A nanobody against a helical surface of ribonuclease VapC

The site on ribonuclease VapC from Verrucomicrobiota poses a problem of mixed chemistry. Its helices present aromatic and aliphatic side chains among hydroxyls and charges, next to a short loop and stretches of strand. A binder has to cover the nonpolar parts while compensating any polar group it takes away from water.

The target sequence is: MTLIDTSAWIEFFRRKGDPAIKQWVARLISAGEAAYCCPVGFELKVGARPQELSAIETGLSFATRLPVEPAIWDAAADRHRHLKQKGITVPSSDLLIALTAVQFRASLLCRDQHFELIRANTDLPELRIDYR

The starting nanobody (VHH) is: QVQLVESVGGLVQPGDSLRLSCAASGPIDSKYVFAWFRQVPGKEREFVSHIIFSDIAEYADSVEGRFTISRDSAKRTVYLQMNTLAPEDTAAYYCAATGAGRRNLFRAKNYDSWGQGTLVTVSS

In silico complex, binder last:
């Protein structure tokens, strides 16, 4: 199972998105291995133009929706504070996404380098990152 | 409930082309996946191709490059263009459909609606 980040979903939905990401996401959907978490769904819908909402909802309906469990919120807050003390800033949603991927033993498909920073600086070696 | 009706197949020579169509009736939306499977007597139905989002297709290795699946949403029709046909392509061809969900779409068991099948024979 692969948790697909917002950045990769955007490339999949864009008409002129990265062809490699489009193919990778399509194969995950076809195999029944595509997932997203609630923060990703929120970001996609908030950022969508009205004419894009139907396509996004249809695409996400082929993927497993993963909840961000209550304990993940606390763990994300602790790790955000730790990163801040090191002078590292990442979006709070990226911590929720990364920890959810680890909890569900999912690989994370993304284009954002923030996830590598999270893995390297919060002792999260079990986070498997597929990107580009 | 979606209902599927395949076009008439045929008898063709090796190297010939044939186009199958599948007319769908009932409530169809962008969530539906359409597929072609084929079956040789005494064997399980095997995956040939499927199409999602009207333009994203997957193919079995044995047909990739020779077969093309397409969908015309206005006519509610799915097509299978079969080029460079060989005797090993001889089978009953089935149109299939399923709604959205987390499923392995390469597996026949995950499709809810089926056509009656149409015979394609590739001979000498």
């Amino acid at each position: 199972m692969t948790l697909i980040d917002t950045s990769a979903w955007i490339e999949f939905f864009r008409r002129k998105g990265d062809p490699a990401i489009k193919q990778w996401v399509a194969r995950l959907i076809s195999a029944g291995e595509a997932a997203y978490c609630c923060p990703v769904g929120f970001e996609l819908k908030v950022g969508a133009r009205p004419q894009e909402l139907s396509a996004i909802e249809t695409g996400l309906s082929f993927a497993t929706r993963l909840p961000v469990e209550p304990a993940i919120w606390d763990a994300a807050a602790d790790r955000h504070r730790h990163l801040k003390q090191k002078g590292i800033t990442v979006p709070s949603s990226d911590l929720l996404i990364a920890l959810t991927a680890v909890q569900f033993r999912a690989s994370l498909l993304c284009r954002d380098q923030h996830f590598e920073l999270i893995r390297a600086n919060t002792d999260l070696p079990e986070l498997r990152i597929d990107y580009r | 409930q979606v209902q599927l009706v395949e076009s008439v197949g045929g008898l063709v020579q090796p190297g010939d082309s044939l186009r199958l169509s599948c007319a769908a009736s009932g409530p169809i939306d962008s969530k539906y996946v359409f597929a072609w499977f084929r079956q040789v007597p005494g064997k399980e139905r095997e995956f040939v191709s499927h199409i999602i989002f009207s333009d994203i297709a997957e193919y079995a290795d044995s047909v990739e490059g020779r077969f093309t699946i397409s969908r015309d949403s206005a006519k509610r029709t799915v097509y299978l263009q079969m080029n460079t046909l060989a005797p090993e392509d001889t089978a009953a061809y089935y149109c299939a459909a399923t709604g959205a969900g987390r499923r392995n779409l390469f597996r026949a068991k995950n499709y809810d609606s089926w056509g009656q099948g149409t015979l394609v024979t590739v001979s000498s």

All structures and outcomes here are model predictions, and experiments might show something different. Residues are numbered sequentially along each chain, with no antibody scheme applied. Each mutant is built on the best design so far, called the parent.

The first mutant combines E58A in CDR2 with R102Q and N104K in CDR3, and predicted affinity declines from the parent. In the starting design, binder E58 forms a salt bridge with target R27, binder R102 hydrogen-bonds to target T64 and the backbone of G32, and binder N104 rests on target A31. Alanine cannot keep that salt bridge, but the mutant has no reliably modelled position on the target, and no single change can be blamed. The parent stays.

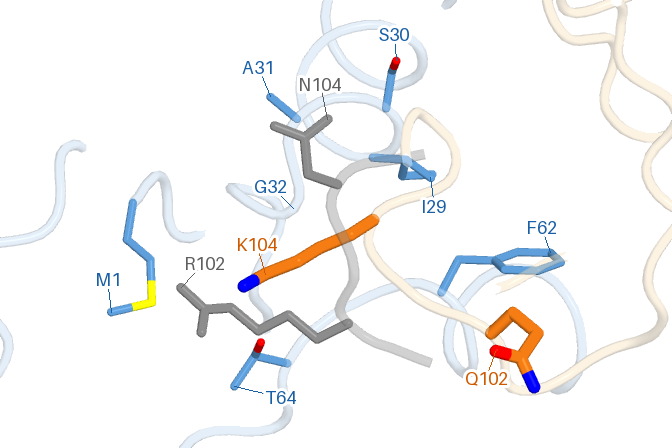
N104K and R102Q near target A31, G32 and T64, with old side chains in gray, new ones in orange and target residues in blue. Here and below, any dashes link polar atoms that lie close in one sampled model; only those that persist from model to model count as bonds in the text.

Taken on its own, S30D in the binder's CDR1 appears neutral for predicted binding. The serine only grazes target T58, and the aspartate does little more against target S54 and T58, so the added charge probably has little to engage. Binder I52 also loses its contact with target I29. The change is not kept.

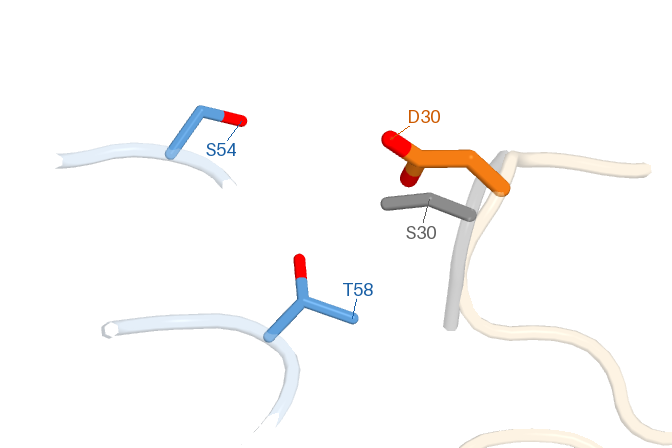
Binder S30D beside target S54 and T58.

With F53I in CDR2, the binder is predicted to perform like the parent. Both side chains lie against a largely nonpolar patch of target F12, T58, G59 and F62, and binder I52 gains contact with target A26. An aliphatic group apparently covers this patch about as well as a ring. F53 stays.

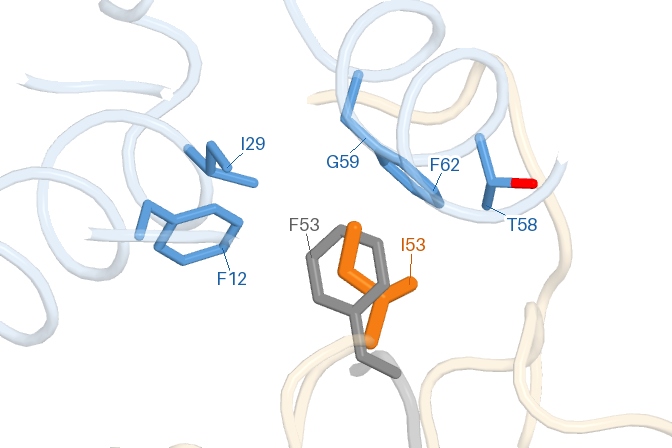
F53I among target F12, I29, T58, G59 and F62.

Predicted binding to the target improves with R102N. The arginine lies against target G32 and T64 and hydrogen-bonds to both. The asparagine gives up the G32 bond, keeps a bond to T64, contacts target A63 and makes a main-chain hydrogen bond with the backbone of target F62, although binder I52 loses target I29. A shorter polar side chain may let CDR3 settle closer to the target strand. This mutant becomes the parent.

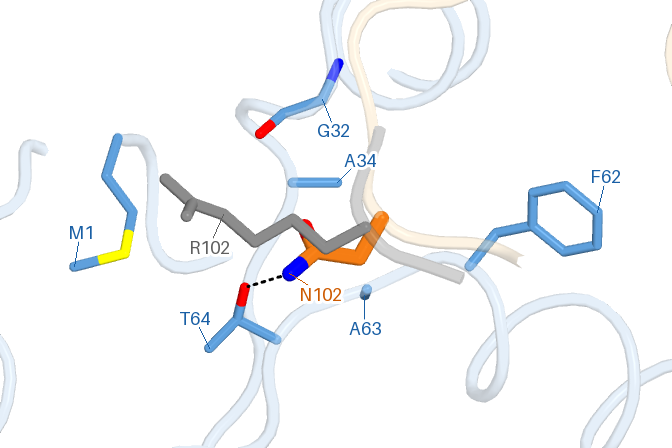
R102N with target G32, F62, A63 and T64.

For F106W in CDR3, computed affinity falls below the parent's. Phenylalanine covers target S30 and A31 at the end of a helix, whereas tryptophan holds only S30. The larger indole probably fits less well over these small residues, and F106 is retained.

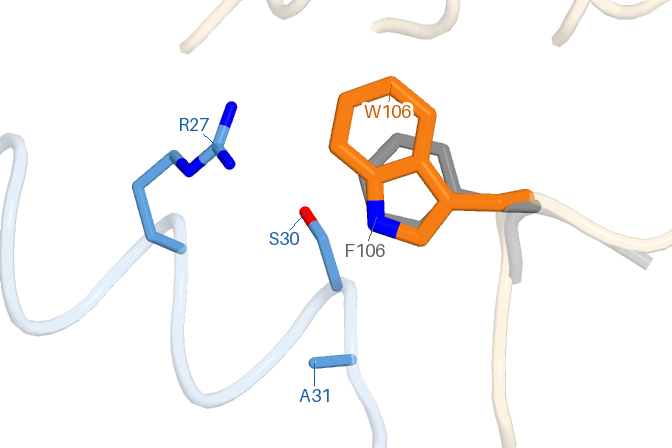
F106W near target R27, S30 and A31.

By itself, F53L looks neutral for modelled binding. Leucine keeps the contacts with target F12, T58, G59 and F62, missing only I29, which the ring reaches in this parent. Like isoleucine, it suggests that hydrophobic bulk matters more here than aromaticity. The parent is unchanged.

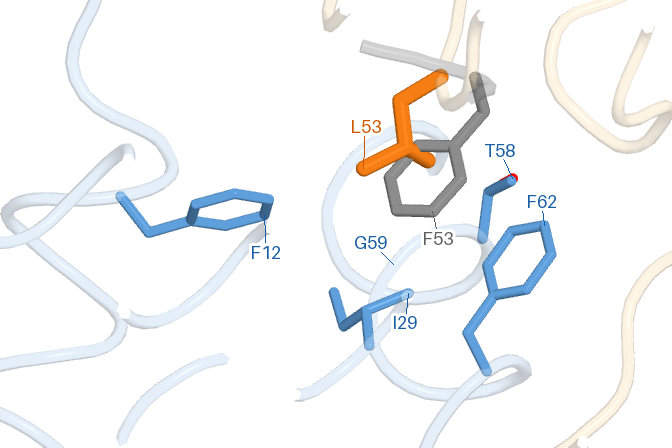
F53L among target F12, I29, T58, G59 and F62.

A binder carrying K31Y, S54Y and F106L is predicted to underperform the parent by a wide margin. In the parent, binder K31 leans on target T58, binder S54 brushes target F12, and binder F106 covers target S30 and A31. The mutant cannot be placed with confidence, so contacts cannot tell us whether the new tyrosines or the lost ring are responsible. All three changes are dropped.

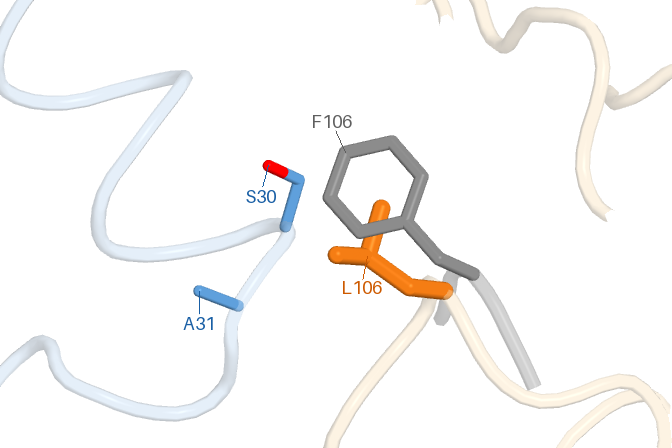
F106L beside target S30 and A31.

Modelled binding is preserved under K31R in CDR1. Arginine rests against target T58 just as lysine does, which is plausible for two long, flexible, positively charged side chains. The parent keeps its lysine.

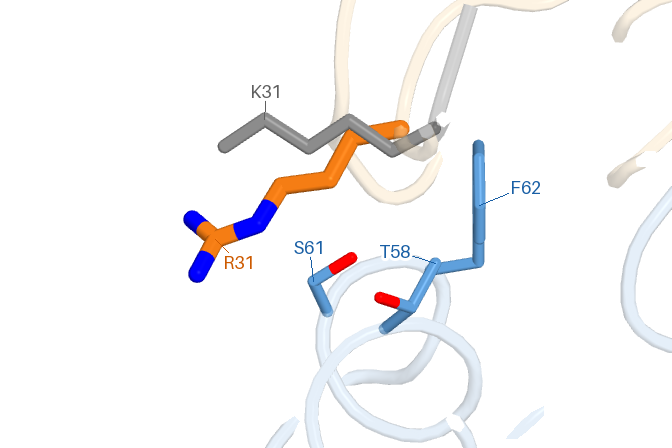
K31R near target T58, S61 and F62.

With I56L in CDR2, predicted affinity shows no real departure from the parent. Isoleucine touches target A26, and leucine reaches target F12 as well. Moving the branch point adds contact without adding nonpolar volume, which seems too little to matter. I56 remains.

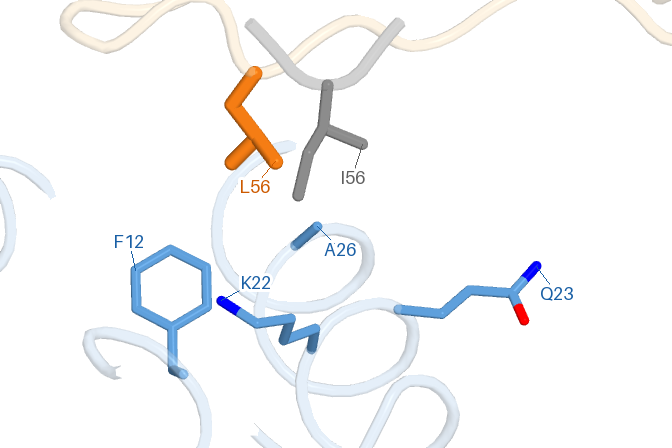
I56L with target F12, K22, Q23 and A26.

Taken alone, H50Y in CDR2 is predicted to disfavor binding strongly. The histidine sits against target S30 and hydrogen-bonds to it. Tyrosine can also make hydrogen bonds, but its hydroxyl lies farther out on a larger ring and might crowd the helix. That remains an inference, since no dependable complex emerges for the mutant. The change is discarded.

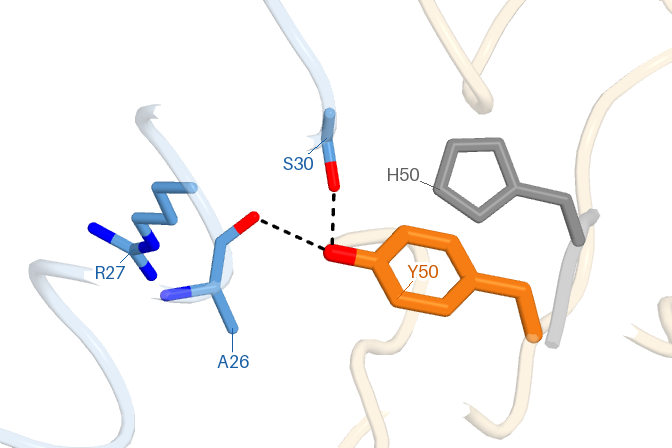
H50Y near target A26, R27 and S30.

With V33Y in CDR1, the modelled binder falls far short of the parent. Valine and tyrosine both contact target F62, and binder N102 even gains a hydrogen bond to the backbone of target G32, so the contacts do not explain the loss. The space may simply suit a small nonpolar group. V33 stays.

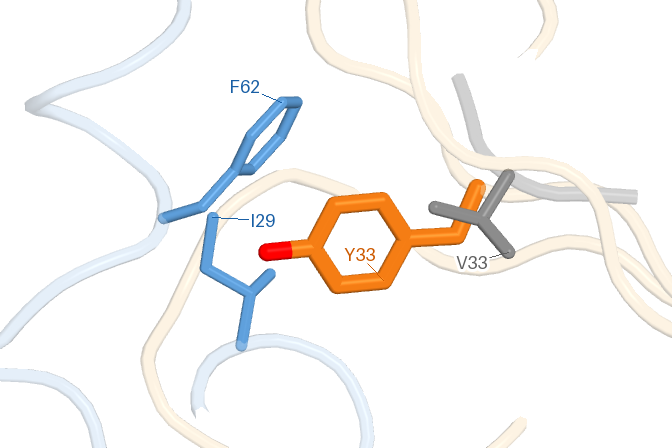
V33Y beside target I29 and F62.

Predicted binding is severely impaired by N104R. Asparagine fits against target A31, while arginine only skims target S30, A31 and G32. A long cationic side chain seems poorly suited to this helix end. The earlier decline with N104K agrees, though other changes accompanied that one. N104 is kept.

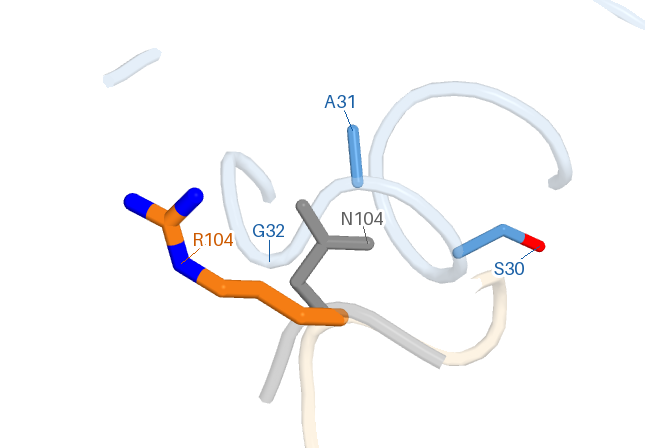
N104R with target S30, A31 and G32.

Combining I56F in CDR2 with G99R and A100G in CDR3 improves computed affinity over the parent. Where isoleucine meets only target A26, phenylalanine spans target F12, K22 and A26. Binder position 99 has no persistent contact before or after, and position 100 goes from grazing target F62 to grazing S61 and F62. Elsewhere, binder S30 gains a hydrogen bond to target T58. The broader ring is an attractive explanation, since leucine brought no gain, but its effect is not isolated. All three changes pass into the new parent.

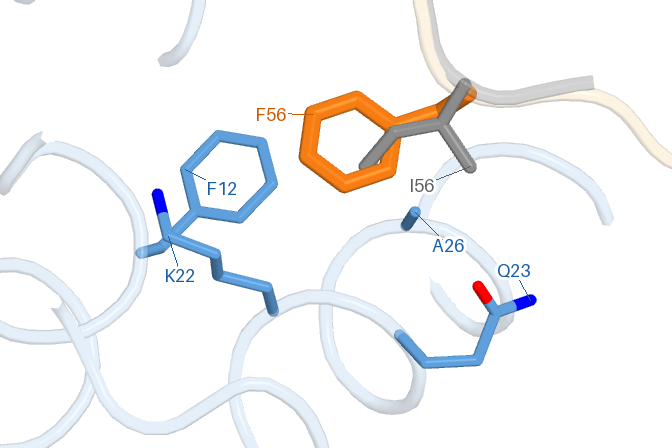
I56F with target F12, K22, Q23 and A26.

On its own, E58F appears to favor binding in the model. Although the glutamate forms a salt bridge in the starting design, in this parent it is only in loose touch with target Q23, R27 and S30. Phenylalanine lies against target A26, R27 and S30. The likely benefit is trading a poorly engaged charge for a ring that can cover the helix, since even arginine offers packing surface through its methylenes and flat guanidinium. This becomes the parent.

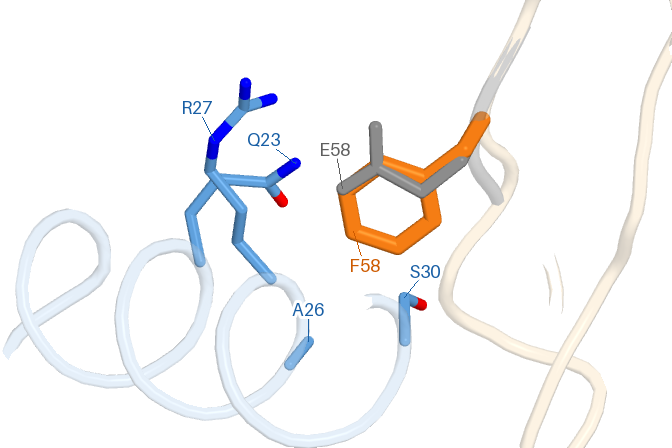
E58F near target Q23, A26, R27 and S30.

With K31S, F58L and G101K together, the binder is predicted to do far worse than the parent. Binder S31 barely reaches target T58 and F62, where lysine lay against T58 and S61. Binder L58 keeps target A26 and R27 but loses S30. Binder K101 lacks the glycine's main-chain hydrogen bond to target S61, perhaps because the loop needs a conformation that comes easily only to glycine. The bond from binder S30 to target T58 also disappears. These losses cannot be weighed separately, and none of the changes is kept.

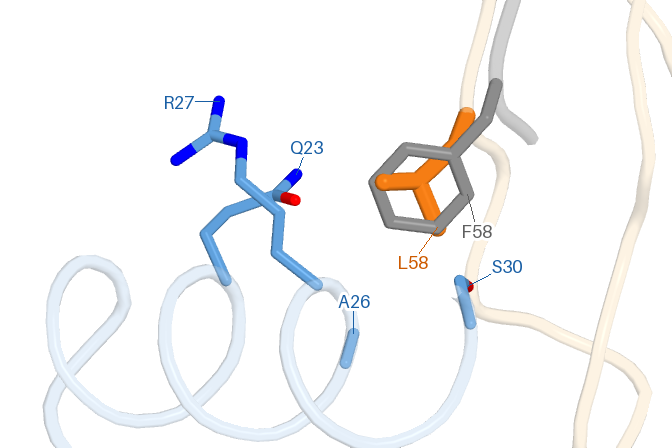
F58L near target Q23, A26, R27 and S30.

The best design overall carries I56F, E58F, G99R, A100G and R102N. It is predicted to bind far better than the starting nanobody, with a confidently modelled interface.

Its sequence is: QVQLVESVGGLVQPGDSLRLSCAASGPIDSKYVFAWFRQVPGKEREFVSHIIFSDFAFYADSVEGRFTISRDSAKRTVYLQMNTLAPEDTAAYYCAATRGGNRNLFRAKNYDSWGQGTLVTVSS

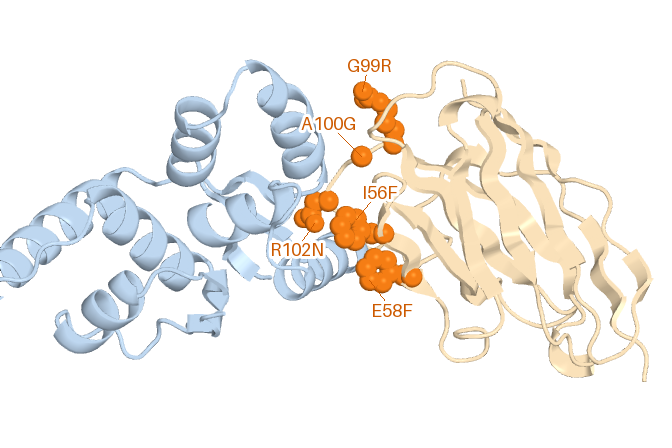
The final complex, with the target in pale blue, the binder in pale orange and side chains that differ from the start as orange spheres.

The predictions favor a binder that covers the target helices with hydrophobic CDR2 side chains. Binder position 53 accepts phenylalanine, isoleucine or leucine against target F12 and F62. Phenylalanine is favored at binder 58, over target A26, R27 and S30, and possibly at 56, where it arrives with other changes. In CDR1, lysine or arginine at 31 serves about equally against target T58.

CDR3 supplies much of the polar recognition, with binder G101, R103 and L105 bonding backbone to backbone with target S61, G32 and S30, respectively. Asparagine is preferred to arginine at binder 102, beside target T64, and G101 is prudent to keep. What the predictions most clearly discourage is extra bulk at the binder's V33, H50, N104 and F106, which are best left as a small hydrophobe, a compact hydrogen-bonding ring, a short amide and a plain phenyl ring.